# Mutating a nanobody against the putative N-acetyltransferase YafP

The target is the bacterial protein YafP, possibly one domain of it: MHEKNQIEIRSATVADYDALADVMFDAVRHGPSAYTEEQRQAWVPQPRRGVDWVERLSSQSIFVAANSSEVVGFMSLAEAGYIDFAYIRPSAQGTGVFRRLYESIEKLSQQNGETRLWVHASLMAQPAFAAMGFAIKKKEVVQIGEQSLDRFEMEKRIGIH

The starting binder is a nanobody: QVQLQESGGGLVQAGGSLRLSCAASGSLSDFYLVGWYRQAPGKEREQVAGIFRNGIEAYADSVKGRFTISRDNDTVYLQMNSLKPEDTAVYYCAARTKPSLRPSGEYDYWGQGTQVTVSS

A model of the two together, with the target as the first chain:
Amino acid sequence: MHEKNQIEIRSATVADYDALADVMFDAVRHGPSAYTEEQRQAWVPQPRRGVDWVERLSSQSIFVAANSSEVVGFMSLAEAGYIDFAYIRPSAQGTGVFRRLYESIEKLSQQNGETRLWVHASLMAQPAFAAMGFAIKKKEVVQIGEQSLDRFEMEKRIGIH
Amino acid sequence: QVQLQESGGGLVQAGGSLRLSCAASGSLSDFYLVGWYRQAPGKEREQVAGIFRNGIEAYADSVKGRFTISRDNDTVYLQMNSLKPEDTAVYYCAARTKPSLRPSGEYDYWGQGTQVTVSS
Repeated sequence: MHEKNQIEIRSATVADYDALADVMFDAVRHGPSAYTEEQRQAWVPQPRRGVDWVERLSSQSIFVAANSSEVVGFMSLAEAGYIDFAYIRPSAQGTGVFRRLYESIEKLSQQNGETRLWVHASLMAQPAFAAMGFAIKKKEVVQIGEQSLDRFEMEKRIGIH
Repeated sequence: QVQLQESGGGLVQAGGSLRLSCAASGSLSDFYLVGWYRQAPGKEREQVAGIFRNGIEAYADSVKGRFTISRDNDTVYLQMNSLKPEDTAVYYCAARTKPSLRPSGEYDYWGQGTQVTVSS
């Protein structure tokens, strides 16, 4: 049987913001992870909500991946070429959604005149960004509550080509 | 220089409605974010709702669907419907003039608060 679960890429609206938090929660708490349960709980104890979440997202350009039923992924671009969020539900991982979201971010960044994109990638996200041409600039440890999480600062130069 | 004054609090039975107002001595249109906080006895102050200069509204999960924030030129309103005893608190209006690039929690101006009591 061939199911038509057409995933479309579009810009987010404020009405999406709670669903984006749910995607992030799902990806961090239910997906494959190199972090312990304690680390994941400290990172995303619950889906984000409220004024602080809206303020953080409303200052960014956000693309969502959605089918007819739900949002399954998103990626956001903050100032100075910074990718702040990149999350895909476990159910949609490995289906090319990450690349499609990234291509929208890169196109927008080029339109904005950015020559560099950069991100703080989790252990799980690092391979996906590497596949998009990002290189590790720095390995770092971040403190969240009582937990320490390894992550990578990664960057990609864009523009010419 | 800006003073915020809340009004509209009071006693109401569960299931009832109240409308809070927050008036500024200056223009509220100059603020980036105007919000409502509440604090129940023995509990920490929590964000309830906010309205941004561009008109975007945001709500805490506990009040979404029941409370509506809105703005007139110099007044911000919080319409509170389907009130529950757990909504009992002192409600504060707060305003910030600039976007936060830091963790939230610092507002430039705070009102004195208005008591909302919801009886069962």

Residues are numbered sequentially along each chain, without an antibody scheme. All structures and effects on binding are computed rather than measured, and reflect how a structure prediction model judges the interface.

The site is largely helical, with nonpolar side chains beside charged ones. Binder residues L33, Q47, F52 and A58 cover the target's V51 and V54, while binder I56 rests against target V14. The target's E55 lies against binder Y32 and F52, forms a salt bridge with R96 and makes a backbone hydrogen bond with S100. In the nanobody framework, D61 and K64 pair with the target's R49 and D18, respectively.

## L33V and R96N

How should the L33V, R96N mutant rank against the starting design? Far below it, by prediction.

In CDR1, L33 lies against target V51, and in CDR3, R96 pairs with target E55. Valine has less reach and asparagine has no charge. The mutant has no reliable placement on YafP, and either loss could be responsible.

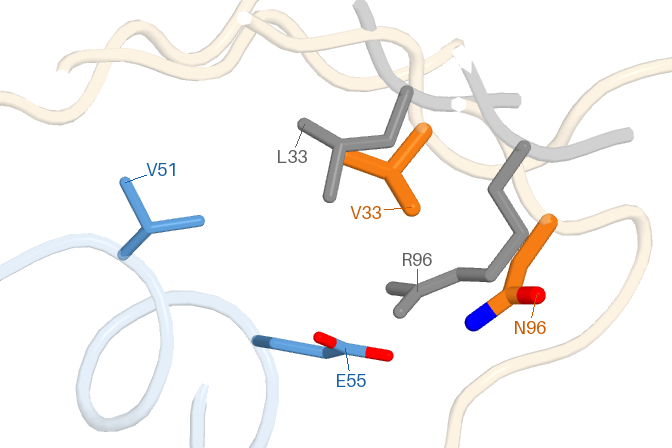
L33V and R96N near target V51 and E55, with old side chains gray, new ones orange and target residues blue. Throughout, dashed lines are the polar contacts of just the one model drawn; the text counts only contacts that most of the models share.

## F52Y and A58T

Is the F52Y, A58T mutant worse at binding than the starting design? Yes, it is predicted to be much worse.

Both positions are in CDR2, where F52 meets target V54 and E55, and A58 meets target V51 and V54. Each mutation adds bulk and a hydroxyl beside these valines, which may explain why no convincing complex emerges.

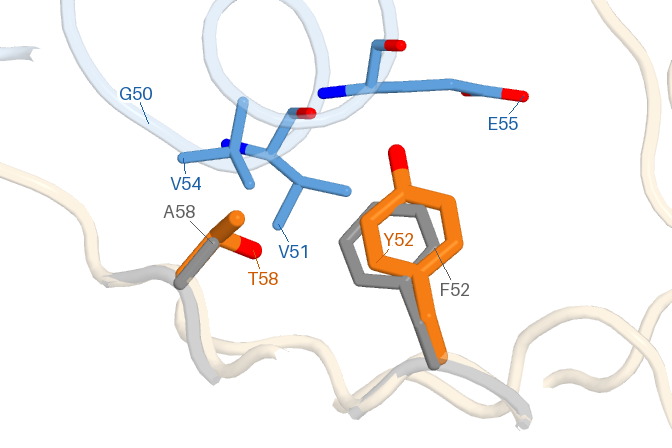
F52Y and A58T laid onto the earlier pose, beside target G50, V51, V54 and E55.

## F52N

Is F52N likely to reinforce the interaction? No, it is expected to undermine it severely.

A small polar amide replaces the ring that covers target V54 and E55, and the binder's placement becomes uncertain. This lone mutation suggests that the ring's broad nonpolar surface matters.

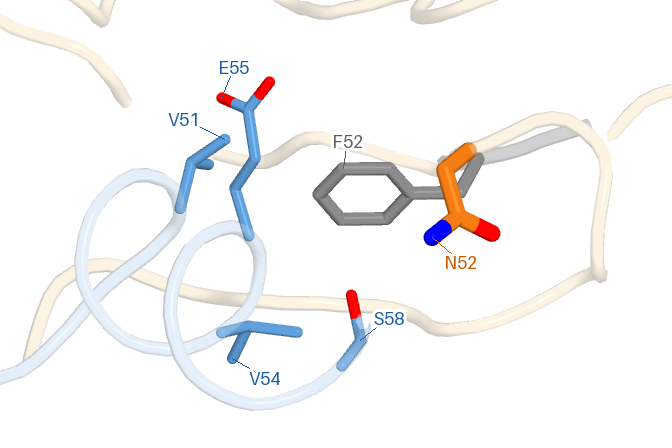
F52N laid onto the earlier pose, beside target V51, V54, E55 and S58.

## A58G

If the A58G mutant were built, would it beat the starting design at binding? Most likely yes, according to the prediction.

Alanine's methyl group sits against target V51 and V54, whereas glycine only grazes them. Reduced contact does not itself explain a gain, but losing the methyl may let neighbors settle closer: binder F52 now reaches V51 too. A58G is carried forward in the best design so far.

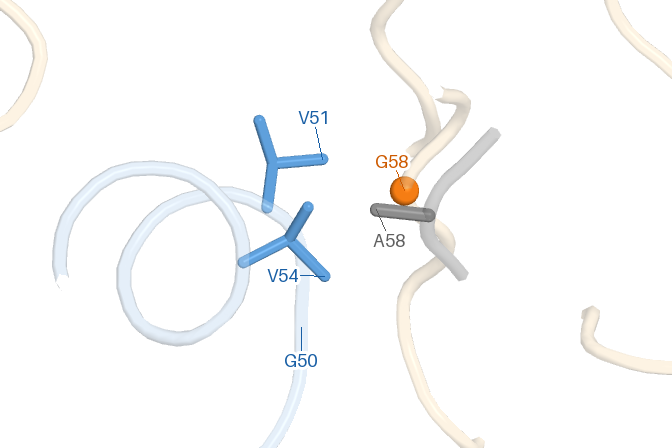
A58G beside target G50, V51 and V54.

## Y59R

Is binding impaired by Y59R? Yes, predicted binding is badly impaired.

Y59 in CDR2 only brushes target G50 and V51, yet with arginine there is no dependable pose. Such light contacts do not explain the loss. The tyrosine may help support the binder's own structure.

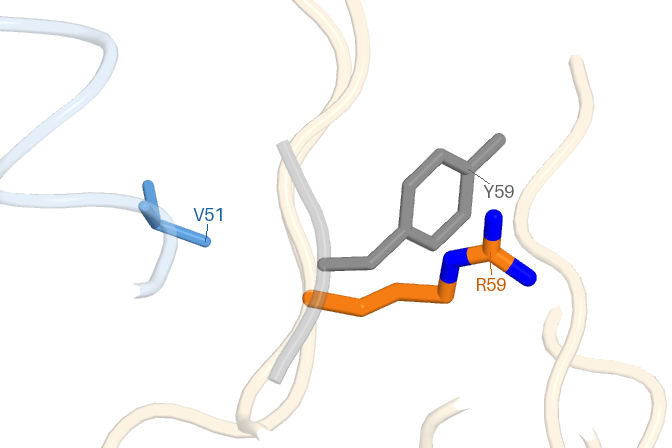
Y59R beside target V51.

## F52T and Y59N

How do F52T and Y59N alter the interaction? The computed interaction is greatly diminished.

Binder F52 spans target V51, V54 and E55, while Y59 skims G50 and V51. With both rings replaced by small polar groups, the binder cannot be placed with confidence. This agrees with the earlier mutants at both positions, without showing which change costs more.

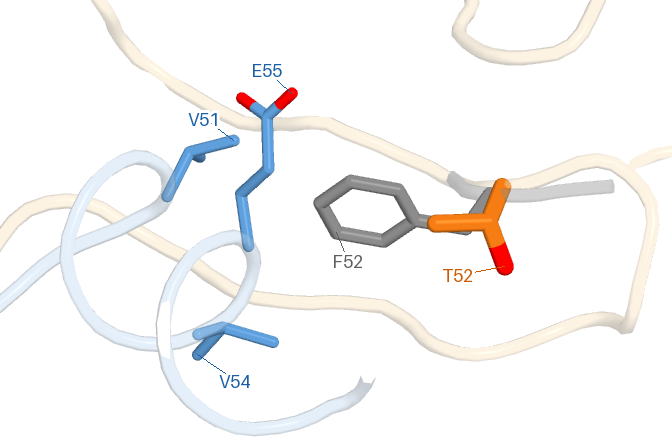
F52T laid onto the earlier pose, beside target V51, V54 and E55.

## G58F

Where should the G58F mutant rank against the best design so far? Far below it in predicted binding.

Binder G58 makes only glancing contact with target V51 and V54. Phenylalanine might seem a natural partner for two valines, but it yields no credible complex. There is probably too little room for a ring.

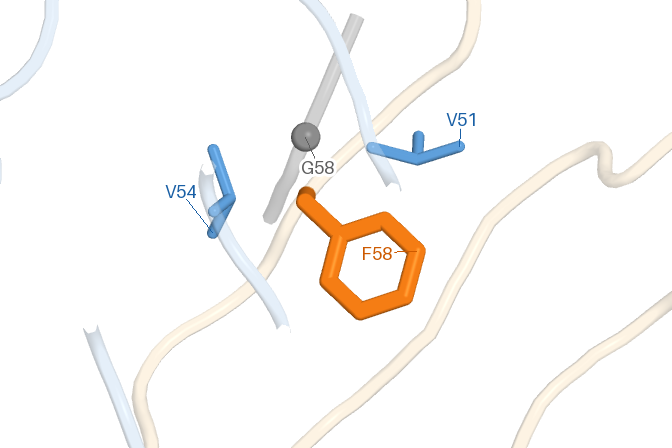
G58F beside target V51 and V54.

## Y32K

Is the Y32K mutant a poorer binder than the best design so far? Yes, it is modelled as far poorer.

Y32 in CDR1 rests against target E55. Lysine could in principle pair with that acid, but the mutant finds no settled position. A complementary charge apparently does not make up for the lost ring.

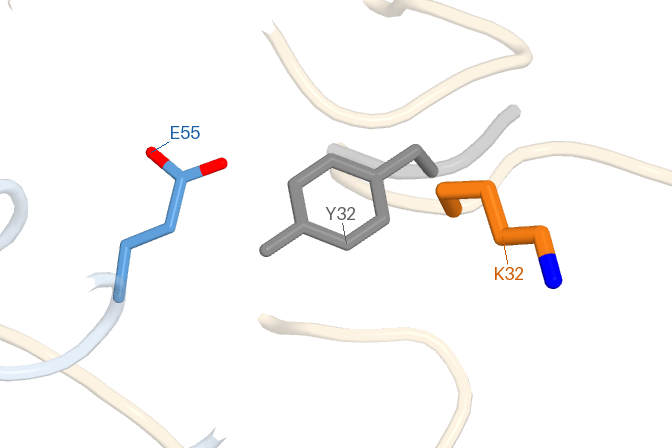
Y32K beside target E55.

## G58D and S104D

Are G58D and S104D likely to strengthen the interaction? No, they are predicted to weaken it sharply.

G58D puts a carboxylate next to target V51 and V54. In CDR3, S104D replaces a hydrogen-bond partner of target D52 with a like charge. Crowding, charge burial or repulsion could each account for the lack of a reliable pose.

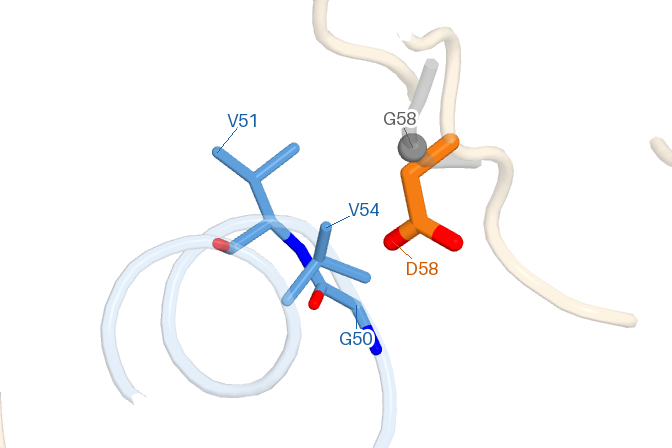
G58D beside target G50, V51 and V54.

## I56V and Y59H

Would the I56V, Y59H mutant, if built, outbind the best design so far? Probably not; it is predicted to fall short.

In CDR2, valine keeps isoleucine's contact with target V14, and histidine brushes target G50 and V51 as tyrosine does. The partners are unchanged and offer no clear explanation, though both new side chains are smaller and may fit less snugly.

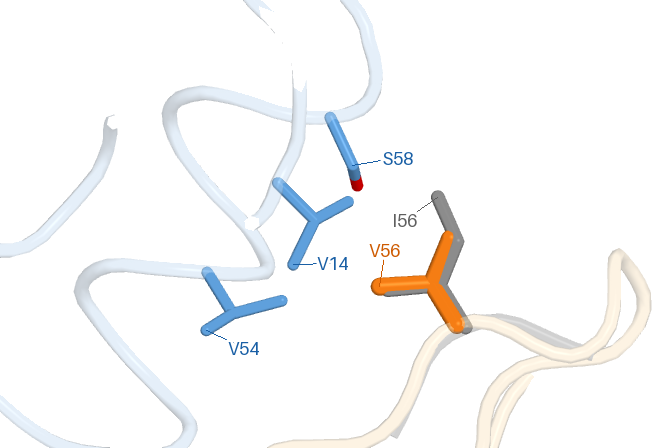
I56V beside target V14, V54 and S58.

## Y32K and P99R

Do Y32K and P99R together impair binding? Yes, modelled binding is impaired.

Binder K32 trades tyrosine's packing for a salt bridge with target E55, and binder S104 gains a hydrogen bond to the same acid. In CDR3, P99 grazes E55, while R99 has no lasting contact. The loss is milder than with Y32K alone, so P99R seems to help the lysine mutant indirectly. The design with only A58G still leads.

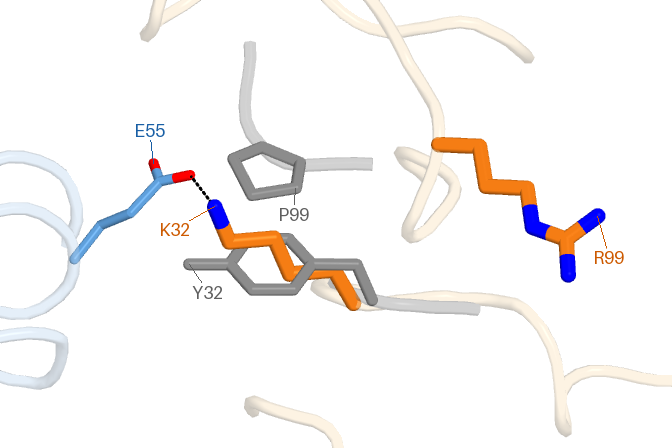
Y32K and P99R near target E55.

## Y32W and Y59S

What do Y32W and Y59S do to the interaction? They are predicted to diminish it greatly.

Tryptophan enlarges the ring lying against target E55, and serine removes the one near target G50 and V51. No trustworthy arrangement results. Since every other mutant that replaces Y59 also loses ground, tryptophan cannot be singled out.

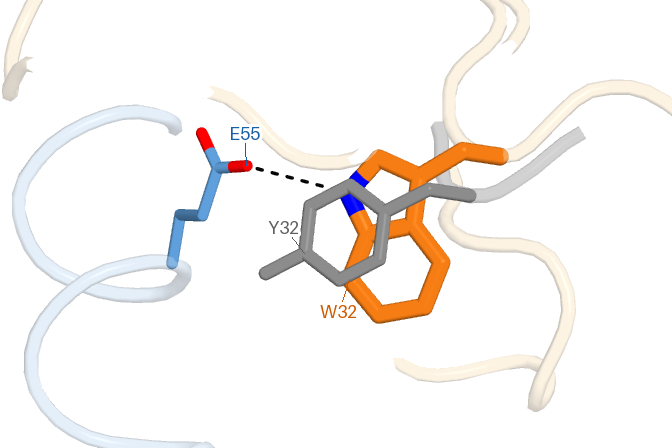
Y32W beside target E55.

## L101P and P103G

How should the L101P, P103G mutant rank against the best design so far? Above it, by prediction.

Neither original CDR3 residue has a steady contact with YafP. The new P101 lightly touches target E55, R56 and S59, while G103 still has no partner. Proline restricts the backbone and glycine frees it, so the pair may favor a loop shape that suits the helix. Both are carried forward with A58G.

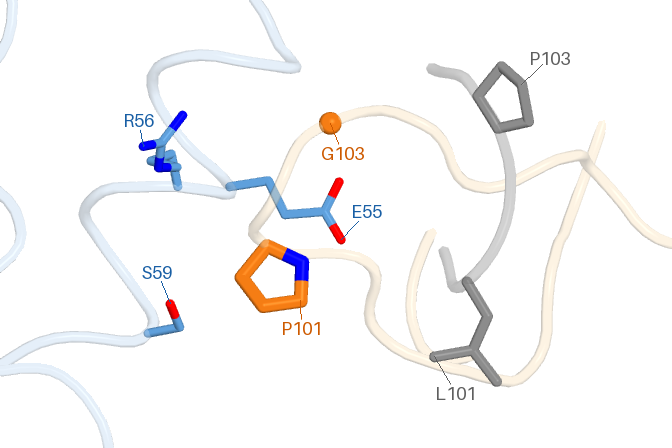
L101P and P103G near target E55, R56 and S59, with the old binder laid onto the new pose.

## S104G and E106P

Is the S104G, E106P mutant worse at binding than the best design so far? No, it is predicted to be better.

In the altered CDR3, neither S104 nor E106 holds a steady target contact. The new G104 makes backbone hydrogen bonds to target D52 and E55, while P106 gains no partner. Glycine may let the backbone approach these acids, and proline may stiffen the loop while removing a negative charge. Their contributions cannot be separated, and both are kept.

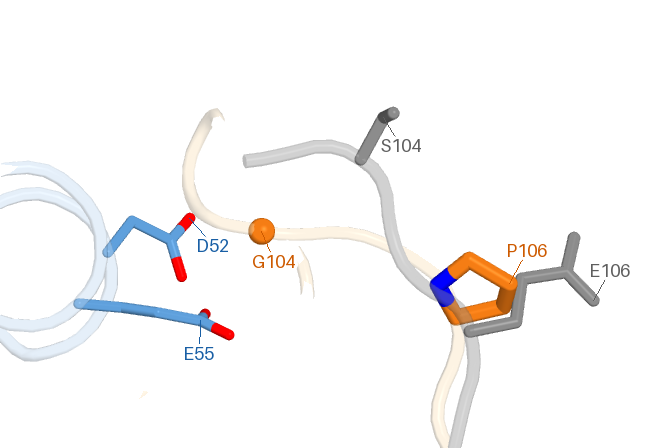
S104G and E106P near target D52 and E55.

## Y32S and L33Y

Are Y32S and L33Y likely to reinforce the interaction? No, they are expected to undermine it heavily.

Serine removes the ring against target E55, and tyrosine adds bulk where leucine meets target V51. The binder has no well-defined pose, perhaps because of a gap at one position, crowding at the other, or both.

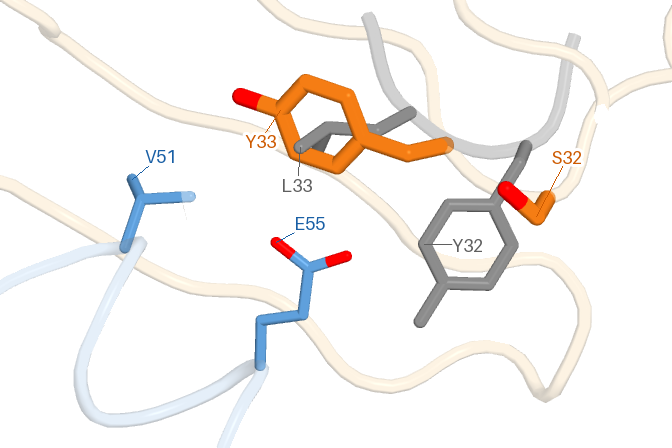
Y32S and L33Y near target V51 and E55.

## L33M and S100H

Assuming the L33M, S100H mutant were built, would it beat the best design so far? Probably not; its computed binding falls short.

Binder M33 retains the contact with target V51, and H100 in CDR3 retains the backbone hydrogen bond to target E55. The contacts leave the loss unexplained, though methionine's flexibility or histidine's bulk could contribute. Neither mutation is kept.

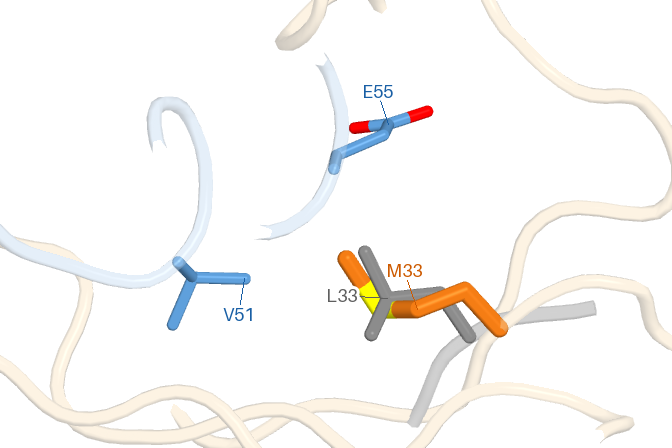
L33M near target V51 and E55.

## The resulting design

The best design overall carries A58G, L101P, P103G, S104G and E106P, and is predicted to bind far better than the start: QVQLQESGGGLVQAGGSLRLSCAASGSLSDFYLVGWYRQAPGKEREQVAGIFRNGIEGYADSVKGRFTISRDNDTVYLQMNSLKPEDTAVYYCAARTKPSPRGGGPYDYWGQGTQVTVSS

Its interface is modelled with confidence. Besides the G104 hydrogen bonds, it gains a salt bridge from binder R102 to target D84. It also has like charges close together: binder R102 near target R56, and binder D61 near target D18.

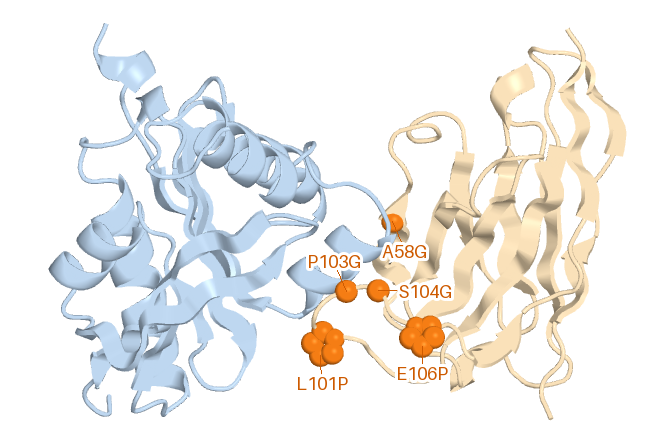
The final complex, with YafP pale blue, the nanobody pale orange and side chains that differ from the start as orange spheres.

## What YafP wants from a binder

The predictions favor close nonpolar cover for the target's V51, V54 and V14, supplied by binder L33, F52 and I56, with glycine at binder position 58. Around target E55 they favor the ring of Y32, the positive charge of R96 and backbone hydrogen bonds from S100 and G104, in a CDR3 rich in proline and glycine. Binder Q47 and the salt bridges of D61, K64 and R102 complete the interface, though no mutant tests them.

The predictions disfavor polar replacements for binder F52, bulk at position 58, lysine in place of Y32, and every replacement tried for Y59, despite its light contact. Mutants with paired changes also suggest keeping L33 and avoiding acids at binder positions 58 and 104.